# A Nanobody Against a Microbacteriaceae Nucleotidyltransferase: Reading an Interface Through Its Mutations

The target is a nucleotidyltransferase from Microbacteriaceae; the sequence shown may be one domain of it.

Target: MSISYTAEAVTLWVDDDVPSRMVWNGRRWRVSDMPTPLEDLAWSRVTHPPMIRGWRFQATNELGVSFVFDVIWSVSDREWSLVRVYD

Starting nanobody, numbered sequentially: EVQLQASGGGLVQAGGSLRLSCAASGSIYRALLMAWYRQSPGKERELVAKSIDGSTYYADSVKGRFTISNDAAKNTVDLQMNSLKPEDTAVYYCNAIVIVRGGGLLELENVWGQGTQVTVSS

Predicted structure:
């Protein structure tokens, strides 16, 4: 498993306040686990880590490839930004 | 609100050097990415160099000649440009992707600085 760092806009569909689908890298990705709200994982030693307006989820494309994604809301661009990919 | 101020542009002869600096102001929780882009007339803005999570990346056209560096004490990111060529002539823009506090949550902010003109004469 490797971690890729990025900072790019993605299209994210949210159903009942939870991510359900994403378009990224020219492919459609269906969320395939229970998305988790993001915390500041670099300093997650404390009992009250700051919460990030964002999600971690596993998603699977039409070819059956699955990755885990971290997306964060961009306040400046009013859109979701993909910041990490765990493959 | 985060703002970026770019400086250091100017006119230089081919083979010369310039150092661009980008100063960030405002309350930043964490910087995810800092980058320099450039744009020549009639062309799309292109990535020149970026720094993300301690790694650096460069466009092929500048690799070996340009170095991106940051100074956390000064909240700056610099671009050292050596062995400049006329084709490096462009407006250079700094960009930062940062995490900021918005209300009760951390959020992402994508910030662009003003351009600074670099002109390389033969």
């Amino acid at each position: 498993m490797s971690i890729s760092y990025t900072a790019e806009a993605v299209t994210l569909w949210v159903d009942d306040d939870v991510p359900s689908r994403m378009v990224w890298n020219g492919r459609r990705w269906r969320v395939s686990d229970m998305p988790t709200p993001l915390e500041d994982l670099a300093w997650s030693r404390v009992t009250h880590p700051p919460m990030i307006r964002g999600w971690r989820f596993q998603a699977t494309n039409e070819l059956g490839v699955s990755f885990v994604f971290d997306v964060i809301w961009s306040v400046s661009d009013r859109e979701w930004s993909l910041v990490r990919v765990y493959d | 609100e985060v703002q970026l101020q770019a400086s250091g542009g100017g006119l230089v002869q081919a083979g010369g050097s310039l150092r661009l600096s980008c100063a960030a102001s405002g309350s930043i929780y964490r910087a995810l990415l800092m980058a320099w882009y450039r744009q020549s007339p009639g062309k799309e803005r292109e990535l020149v160099a970026k720094s993300i999570d301690g790694s650096t990346y460069y466009a092929d056209s500048v690799k070996g000649r340009f170095t991106i560096s940051n100074d956390a004490a000064k909240n700056t990111v610099d671009l050292q440009m050596n062995s400049l060529k006329p084709e490096d002539t462009a407006v250079y823009y700094c960009n930062a992707i940062v995490i900021v506090r918005g209300g009760g949550l951390l959020e992402l902010e994508n910030v662009w600085g003003q351009g600074t003109q670099v002109t390389v004469s033969s």

Every structure here is a computed model, and every outcome is a predicted ranking rather than a measured affinity.

## CDR3 alongside the target's M51–R53 and W73–V75

The first design changed two leucines in CDR3, the nanobody's third binding loop: L106I and L108T. In the starting model, L106 packed on the target's P50 and I52, while its backbone hydrogen-bonded with the backbone of M51 and R53. L108 lay against I72, S74 and S81, with backbone hydrogen bonds to W73 and V75. The double mutant was predicted to destabilize the complex severely, so the starting design remained the current lead. The model no longer placed either residue reliably. One likely factor is that threonine is smaller and more polar than leucine, which suits a greasy neighbor such as I72 less well, but the pair cannot be separated here.

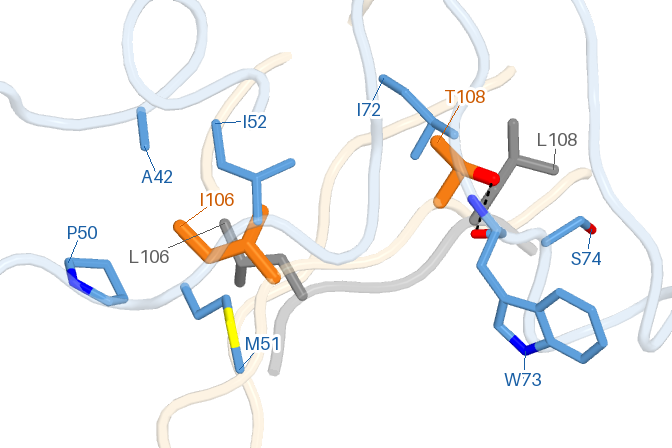
Close-up of L106I and L108T near the target's P50, I52, I72 and W73, with old side chains gray, new ones orange and target residues blue. Dashes in these pictures mark polar contacts in a single prediction; a bond that most other predictions lack is treated as absent in the text.

## CDR2 and CDR1 near the target's Y5 and D40

The next design carried a single mutation in CDR2, I52L. I52 packed on the target's Y5 and T6. The change looks mild, since isoleucine and leucine have the same number of atoms and are both nonpolar. Even so, the mutant underperformed in silico by a wide margin and was set aside. No dependable placement of L52 emerged. Size and polarity cannot account for the drop; the different branching of the two side chains may matter, but the contacts do not settle it.

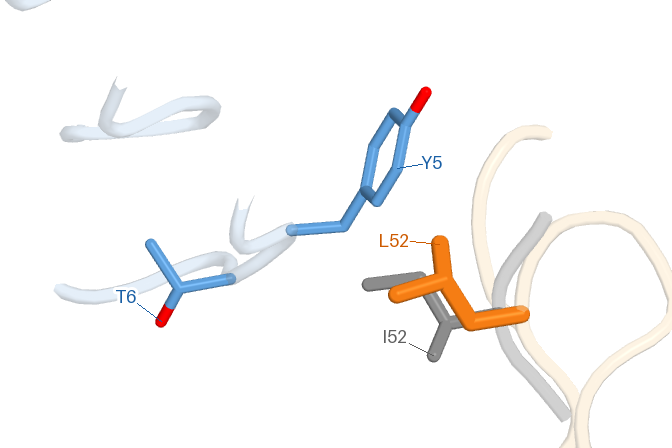
Close-up of I52L near the target's Y5 and T6, with the variant laid onto the earlier design's pose.

In CDR1, Y29L was tried on the same lead. Y29 hydrogen-bonded to the target's D40 and packed on both D40 and P50. The mutation was predicted to diminish binding strongly, and the lead stood. The model gave no trustworthy position for L29. Leucine is nonpolar and lacks tyrosine's hydroxyl and ring, so it could not replace the hydrogen bond to D40, which probably contributed to the loss.

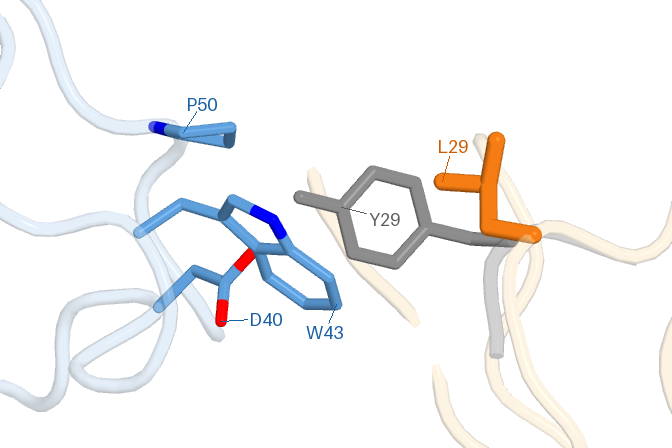
Close-up of Y29L near the target's D40, W43 and P50, with the variant laid onto the earlier design's pose.

Back in CDR2, the following design carried D53N. D53 both packed on the target's Y5 and hydrogen-bonded to it. Asparagine is nearly the same size as aspartate but carries no charge. This mutant outperformed the current lead in silico, by a plain margin, and became the new lead. N53 still packed on Y5, yet the hydrogen bond was absent from its model. The listed contacts therefore do not explain the gain; if anything, they point the other way.

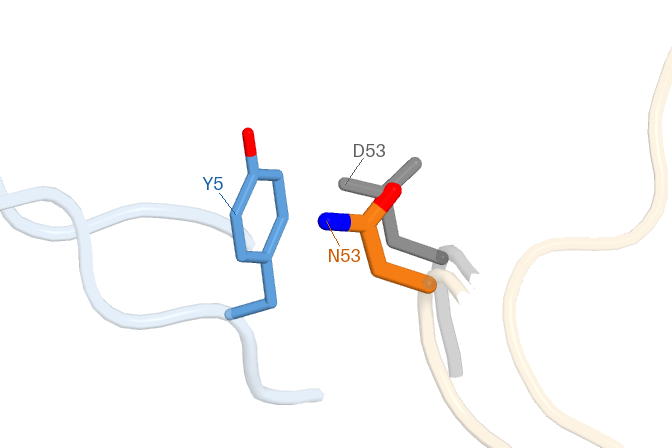
Close-up of D53N near the target's Y5.

## CDR3 from I99 to L108

With N53 in place, the next design combined I99M and L106S. I99 packed on the target's I72, and L106 kept its packing on P50 and I52 along with its backbone bonds to M51 and R53. Together the two mutations were predicted to destabilize the complex by a large margin, and the N53 design stayed in the lead. Neither new residue could be placed with confidence. Serine is small and polar, a poor substitute for leucine beside P50 and I52, though the share owed to M99 is unknown.

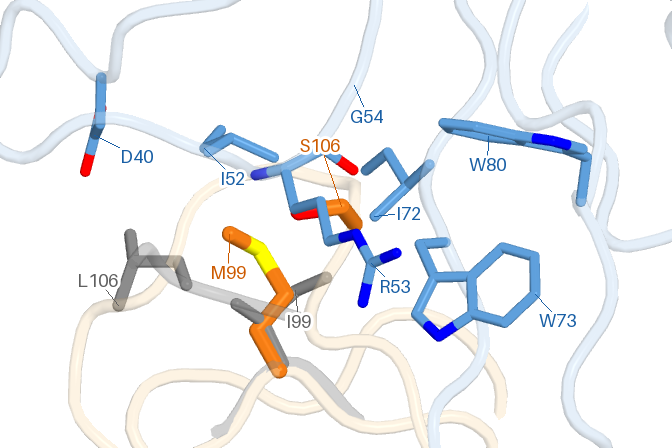
Close-up of I99M and L106S near the target's I52, R53, I72 and W73, with the variant laid onto the earlier design's pose.

L108V then tested position 108 alone. L108 packed on the target's I72, S74 and S81, and its backbone paired with W73 and V75. Valine keeps the nonpolar character but is one carbon shorter. The mutant fell far behind the lead in silico and was not kept. V108 had no well-defined place in the model. A smaller side chain probably fills the space beside I72 less completely, which would also fit the earlier design containing T108.

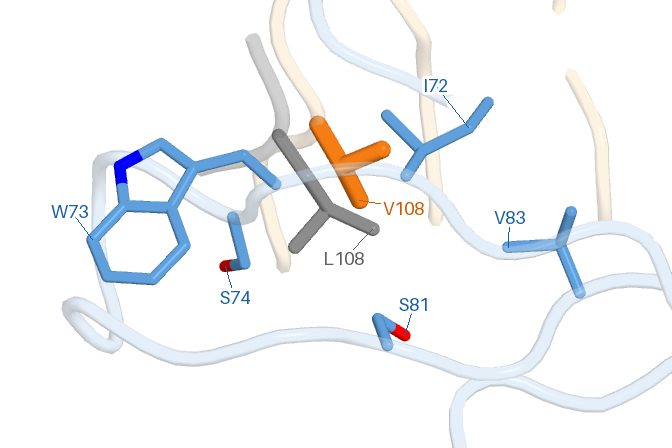
Close-up of L108V near the target's I72, W73, S74, S81 and V83.

Next to it, E107G removed a whole side chain. E107 formed a salt bridge with the target's R53 and packed on R53 and V75. Its loss was predicted to diminish binding greatly, so E107 was retained. The model did not settle on a position for G107. Glycine has no charge to offer R53 and no side chain to pack, which is the simplest explanation.

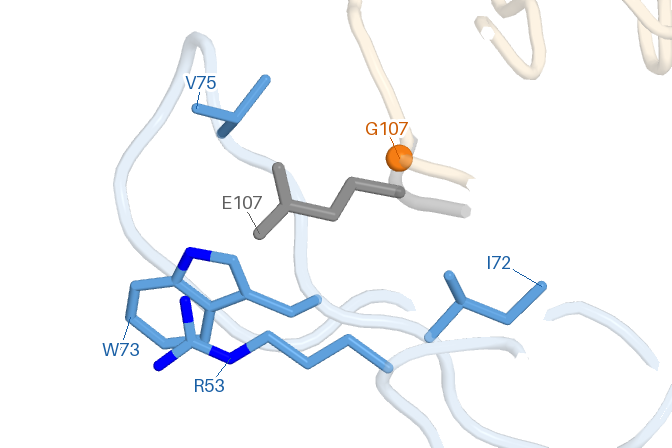
Close-up of E107G near the target's R53, I72, W73 and V75, with the variant laid onto the earlier design's pose.

The next design paired mutations from two loops, I52V in CDR2 and L106G in CDR3. I52 packed on the target's Y5 and T6; L106 packed on P50 and I52 and held backbone bonds to M51 and R53. The pair was predicted to destabilize the complex strongly, leaving the lead unchanged. Neither position was modelled with any certainty. Both replacements are smaller than the originals, so lost packing is a reasonable inference, but the design does not show which mutation cost more.

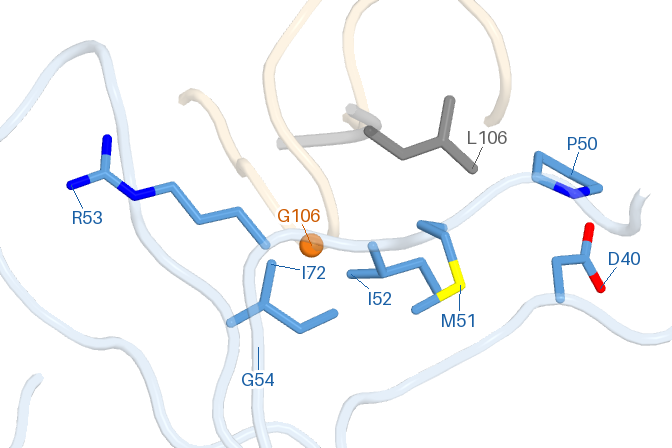
Close-up of L106G near the target's D40, P50, M51 and I52, with the variant laid onto the earlier design's pose.

## CDR1 at positions 29 and 32

Y29S returned to the tyrosine that hydrogen-bonded to the target's D40 and packed on D40 and P50. Unlike leucine, serine does retain a hydroxyl, though on a much smaller side chain. The mutant underperformed badly in silico, and Y29 was kept. S29 was not confidently placed. A hydroxyl alone apparently did not suffice; the loss of the large aromatic ring is a likely reason.

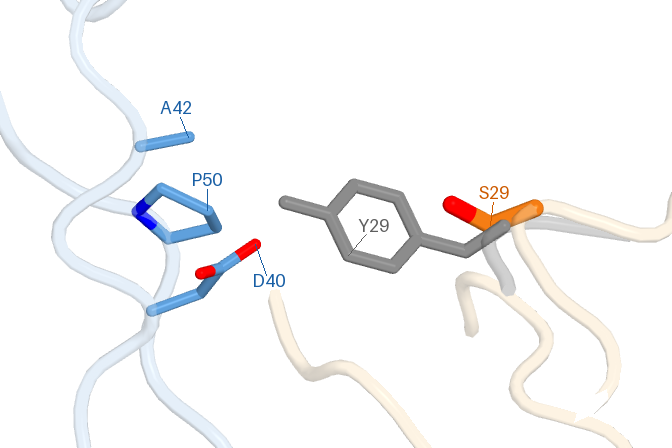
Close-up of Y29S near the target's D40, A42 and P50, with the variant laid onto the earlier design's pose.

L32K altered a residue with only a light touch on the target's V83. Lysine is longer than leucine and positively charged. Despite the slight contact being replaced, the mutation was predicted to diminish binding by a large margin, and L32 remained. The model offered no reliable position for K32. A charged group beside nonpolar V83 is probably unfavorable.

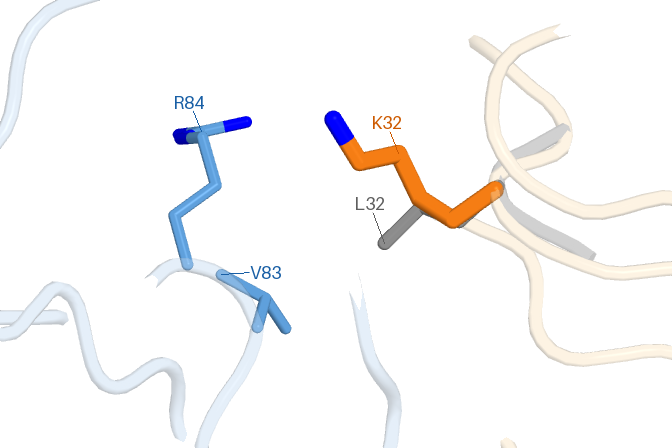
Close-up of L32K near the target's V83 and R84, with the variant laid onto the earlier design's pose.

## The end of CDR3 and the target's V75–D77

Two neighboring mutations came next, E109Y and N110R. E109 packed on the target's V75. N110 hydrogen-bonded to D77 and, through its backbone, to S76. The double mutant was predicted to destabilize the complex severely and was dropped. Neither Y109 nor R110 settled into a dependable pose. Arginine's charge might have been expected to suit D77, so charge alone does not explain the result; both new side chains are bulkier, and crowding is one possibility.

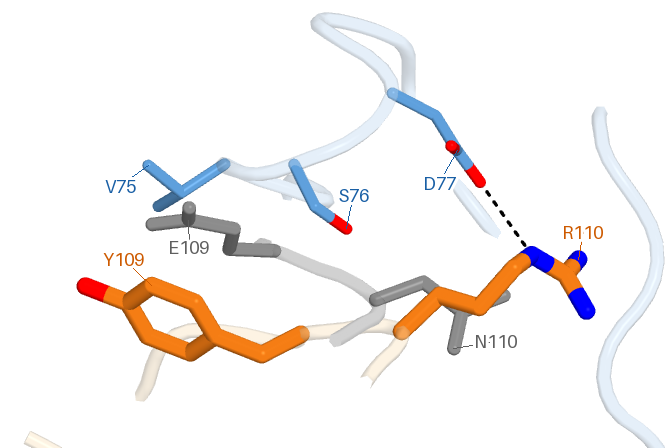
Close-up of E109Y and N110R near the target's V75, S76 and D77.

## CDR1 and CDR3 around the target's T6, A7 and V83

The next design introduced two tyrosines, L32Y in CDR1 and I97Y in CDR3. L32 made only that light contact with the target's V83, while I97 packed on A7. The pair was predicted to boost binding, a plain improvement, and the design became the current lead, carrying Y32, N53 and Y97. Y32 now packed on V83, and its side chain hydrogen-bonded to the backbone of T6 and V83. Y97 still packed on A7, while I99 lost its packing on I72. Tyrosine's mix of ring and hydroxyl probably helped at position 32, but the pair was tested only together.

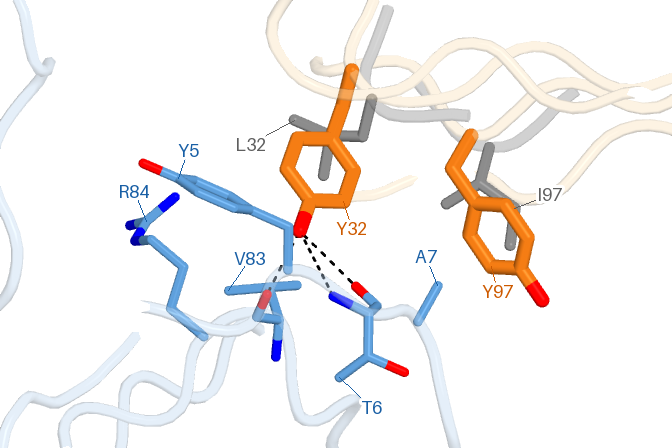
Close-up of L32Y and I97Y near the target's Y5, T6, A7, V83 and R84.

On this lead, N110M tested the end of CDR3 by itself. N110 retained its hydrogen bond to the target's D77 and its backbone bond to S76. Methionine is longer and nonpolar. The mutation was predicted to diminish binding heavily, so N110 stayed. M110 had no clear position in the model. Its side chain cannot hydrogen-bond to D77 as asparagine did, a likely contributor.

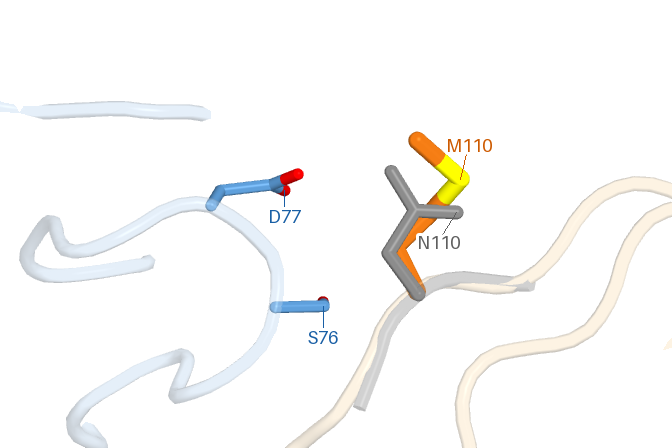
Close-up of N110M near the target's S76 and D77, with the variant laid onto the earlier design's pose.

Y32N then changed one of the new tyrosines alone. Y32 packed on the target's V83 and hydrogen-bonded to the backbone of T6 and V83. Asparagine is polar too, but smaller and without a ring. The mutant trailed the lead by a wide margin in silico, and Y32 was kept. N32 could not be positioned with confidence. Hydrogen-bonding ability alone seems not to have been enough, perhaps because the aromatic surface was gone.

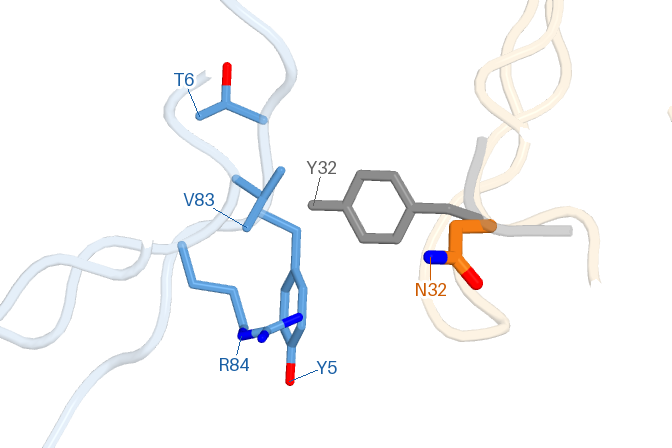
Close-up of Y32N near the target's Y5, T6, V83 and R84, with the variant laid onto the earlier design's pose.

Y32R was next combined with L33Y. Y32 had the contacts just described, and L33 only grazed the target's A7. The pair was predicted to destabilize the complex strongly, and the lead was unchanged. Both new residues lacked a reliable placement. Arginine brings a charge to V83, as lysine had, and loses the ring; the effect of Y33 remains unseparated.

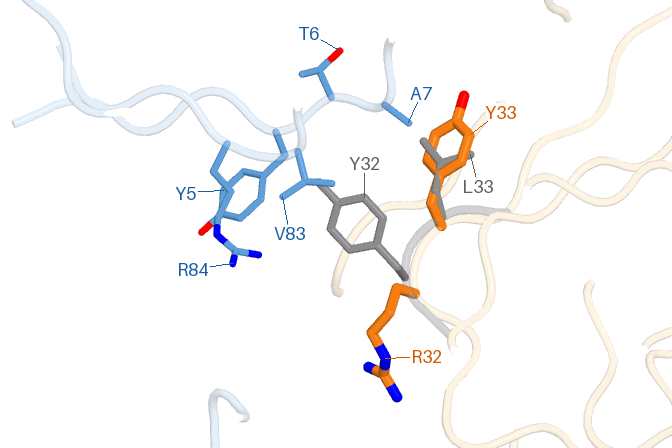
Close-up of Y32R and L33Y near the target's Y5, T6, A7, V83 and R84, with the variant laid onto the earlier design's pose.

## CDR1 with CDR3 around the target's D40 and P50

Another design joined Y32L to L106G. Y32 still bridged T6 and V83 on the target, while L106 now packed on D40, P50 and I52 and kept its backbone bonds to M51 and R53. The double mutant underperformed by a large margin in silico and was not carried forward. Neither residue was placed convincingly. Leucine cannot make tyrosine's side-chain hydrogen bonds and glycine has no side chain to pack, so either change could have contributed.

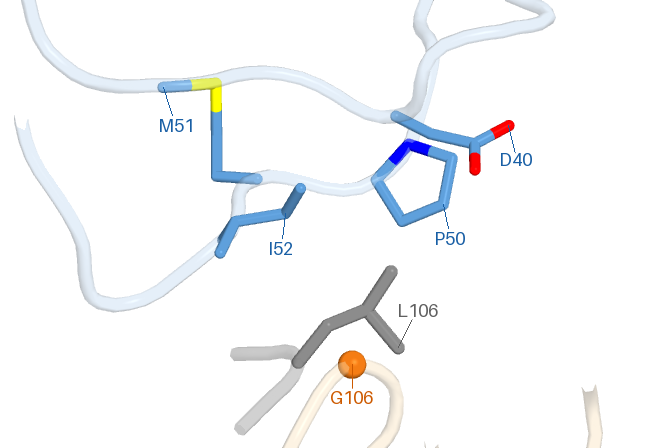
Close-up of L106G near the target's D40, P50, M51 and I52, with the variant laid onto the earlier design's pose.

Y29R brought a positive charge to the position facing the target's D40, where Y29 had hydrogen-bonded and packed, also touching P50. Opposite charges might suggest an advantage. The mutation was instead predicted to diminish binding greatly, and the lead kept Y29. R29 made no lasting contact with the target, while E107 gained packing on W73. Arginine lacks the aromatic ring, and the binder's R30 already formed a salt bridge with D40, so a second positive charge may have added little.

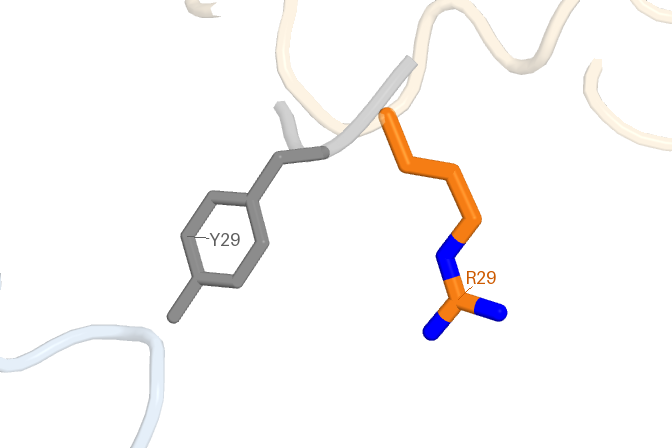
Close-up of Y29R with the old binder laid onto the new pose, where no target residue is close enough to be drawn.

## The best design and what this target wants

The overall best was the design carrying L32Y, D53N and I97Y. It ranked far better than the start, though its modelled interface is only moderately confident.

Final nanobody: EVQLQASGGGLVQAGGSLRLSCAASGSIYRAYLMAWYRQSPGKERELVAKSINGSTYYADSVKGRFTISNDAAKNTVDLQMNSLKPEDTAVYYCNAYVIVRGGGLLELENVWGQGTQVTVSS

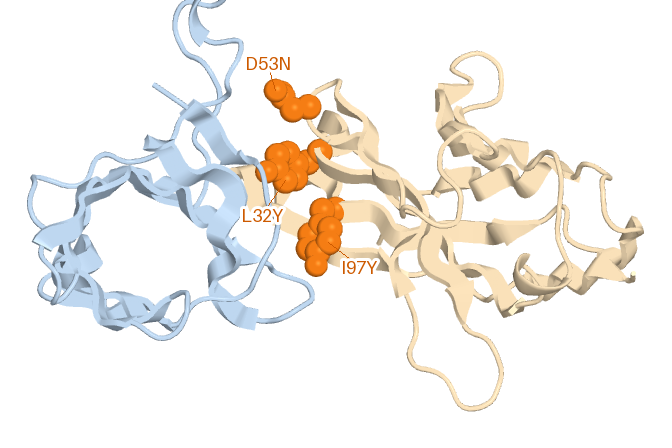
The whole final complex, with the target pale blue, the binder pale orange and the side chains that differ from the start as orange spheres.

Around the target's D40 and P50, the predictions favor tyrosine at binder position 29. Leucine, serine and arginine each fell far behind on their own, so neither greasiness, a hydroxyl nor a positive charge substituted for the whole side chain.

Near T6 and V83, they favor tyrosine at position 32, which combines a ring with hydrogen bonding. Asparagine alone was much worse, and lysine was much worse in the earlier background, so small polar or charged residues are best avoided. Arginine and leucine were tried there only alongside other changes. Y97, against A7, arrived together with Y32, and its own value is unknown.

Beside Y5, isoleucine is favored at position 52: even leucine was costly, while valine was tested only with L106G. Asparagine was preferred to aspartate at position 53. The final model shows N53 hydrogen-bonded to Y5, although the model in which it first appeared did not, so the reason remains open.

In CDR3, position 108 calls for a full-sized leucine against I72, since valine alone was much worse. Position 107 calls for a side chain that can pair with R53, as glutamate does; glycine is the only replacement tested. Position 110 favors asparagine near D77 over nonpolar methionine, with arginine's result clouded by E109Y. Leucine at 106 probably matters for packing on P50 and I52, but its replacements always came with a second mutation, so that lesson is provisional.

Overall, the predictions favor keeping well-packed nonpolar side chains in CDR2 and CDR3, tyrosines in CDR1, and polar or charged partners where the target offers R53 and D77. They advise against trimming these side chains, or placing a charge beside V83.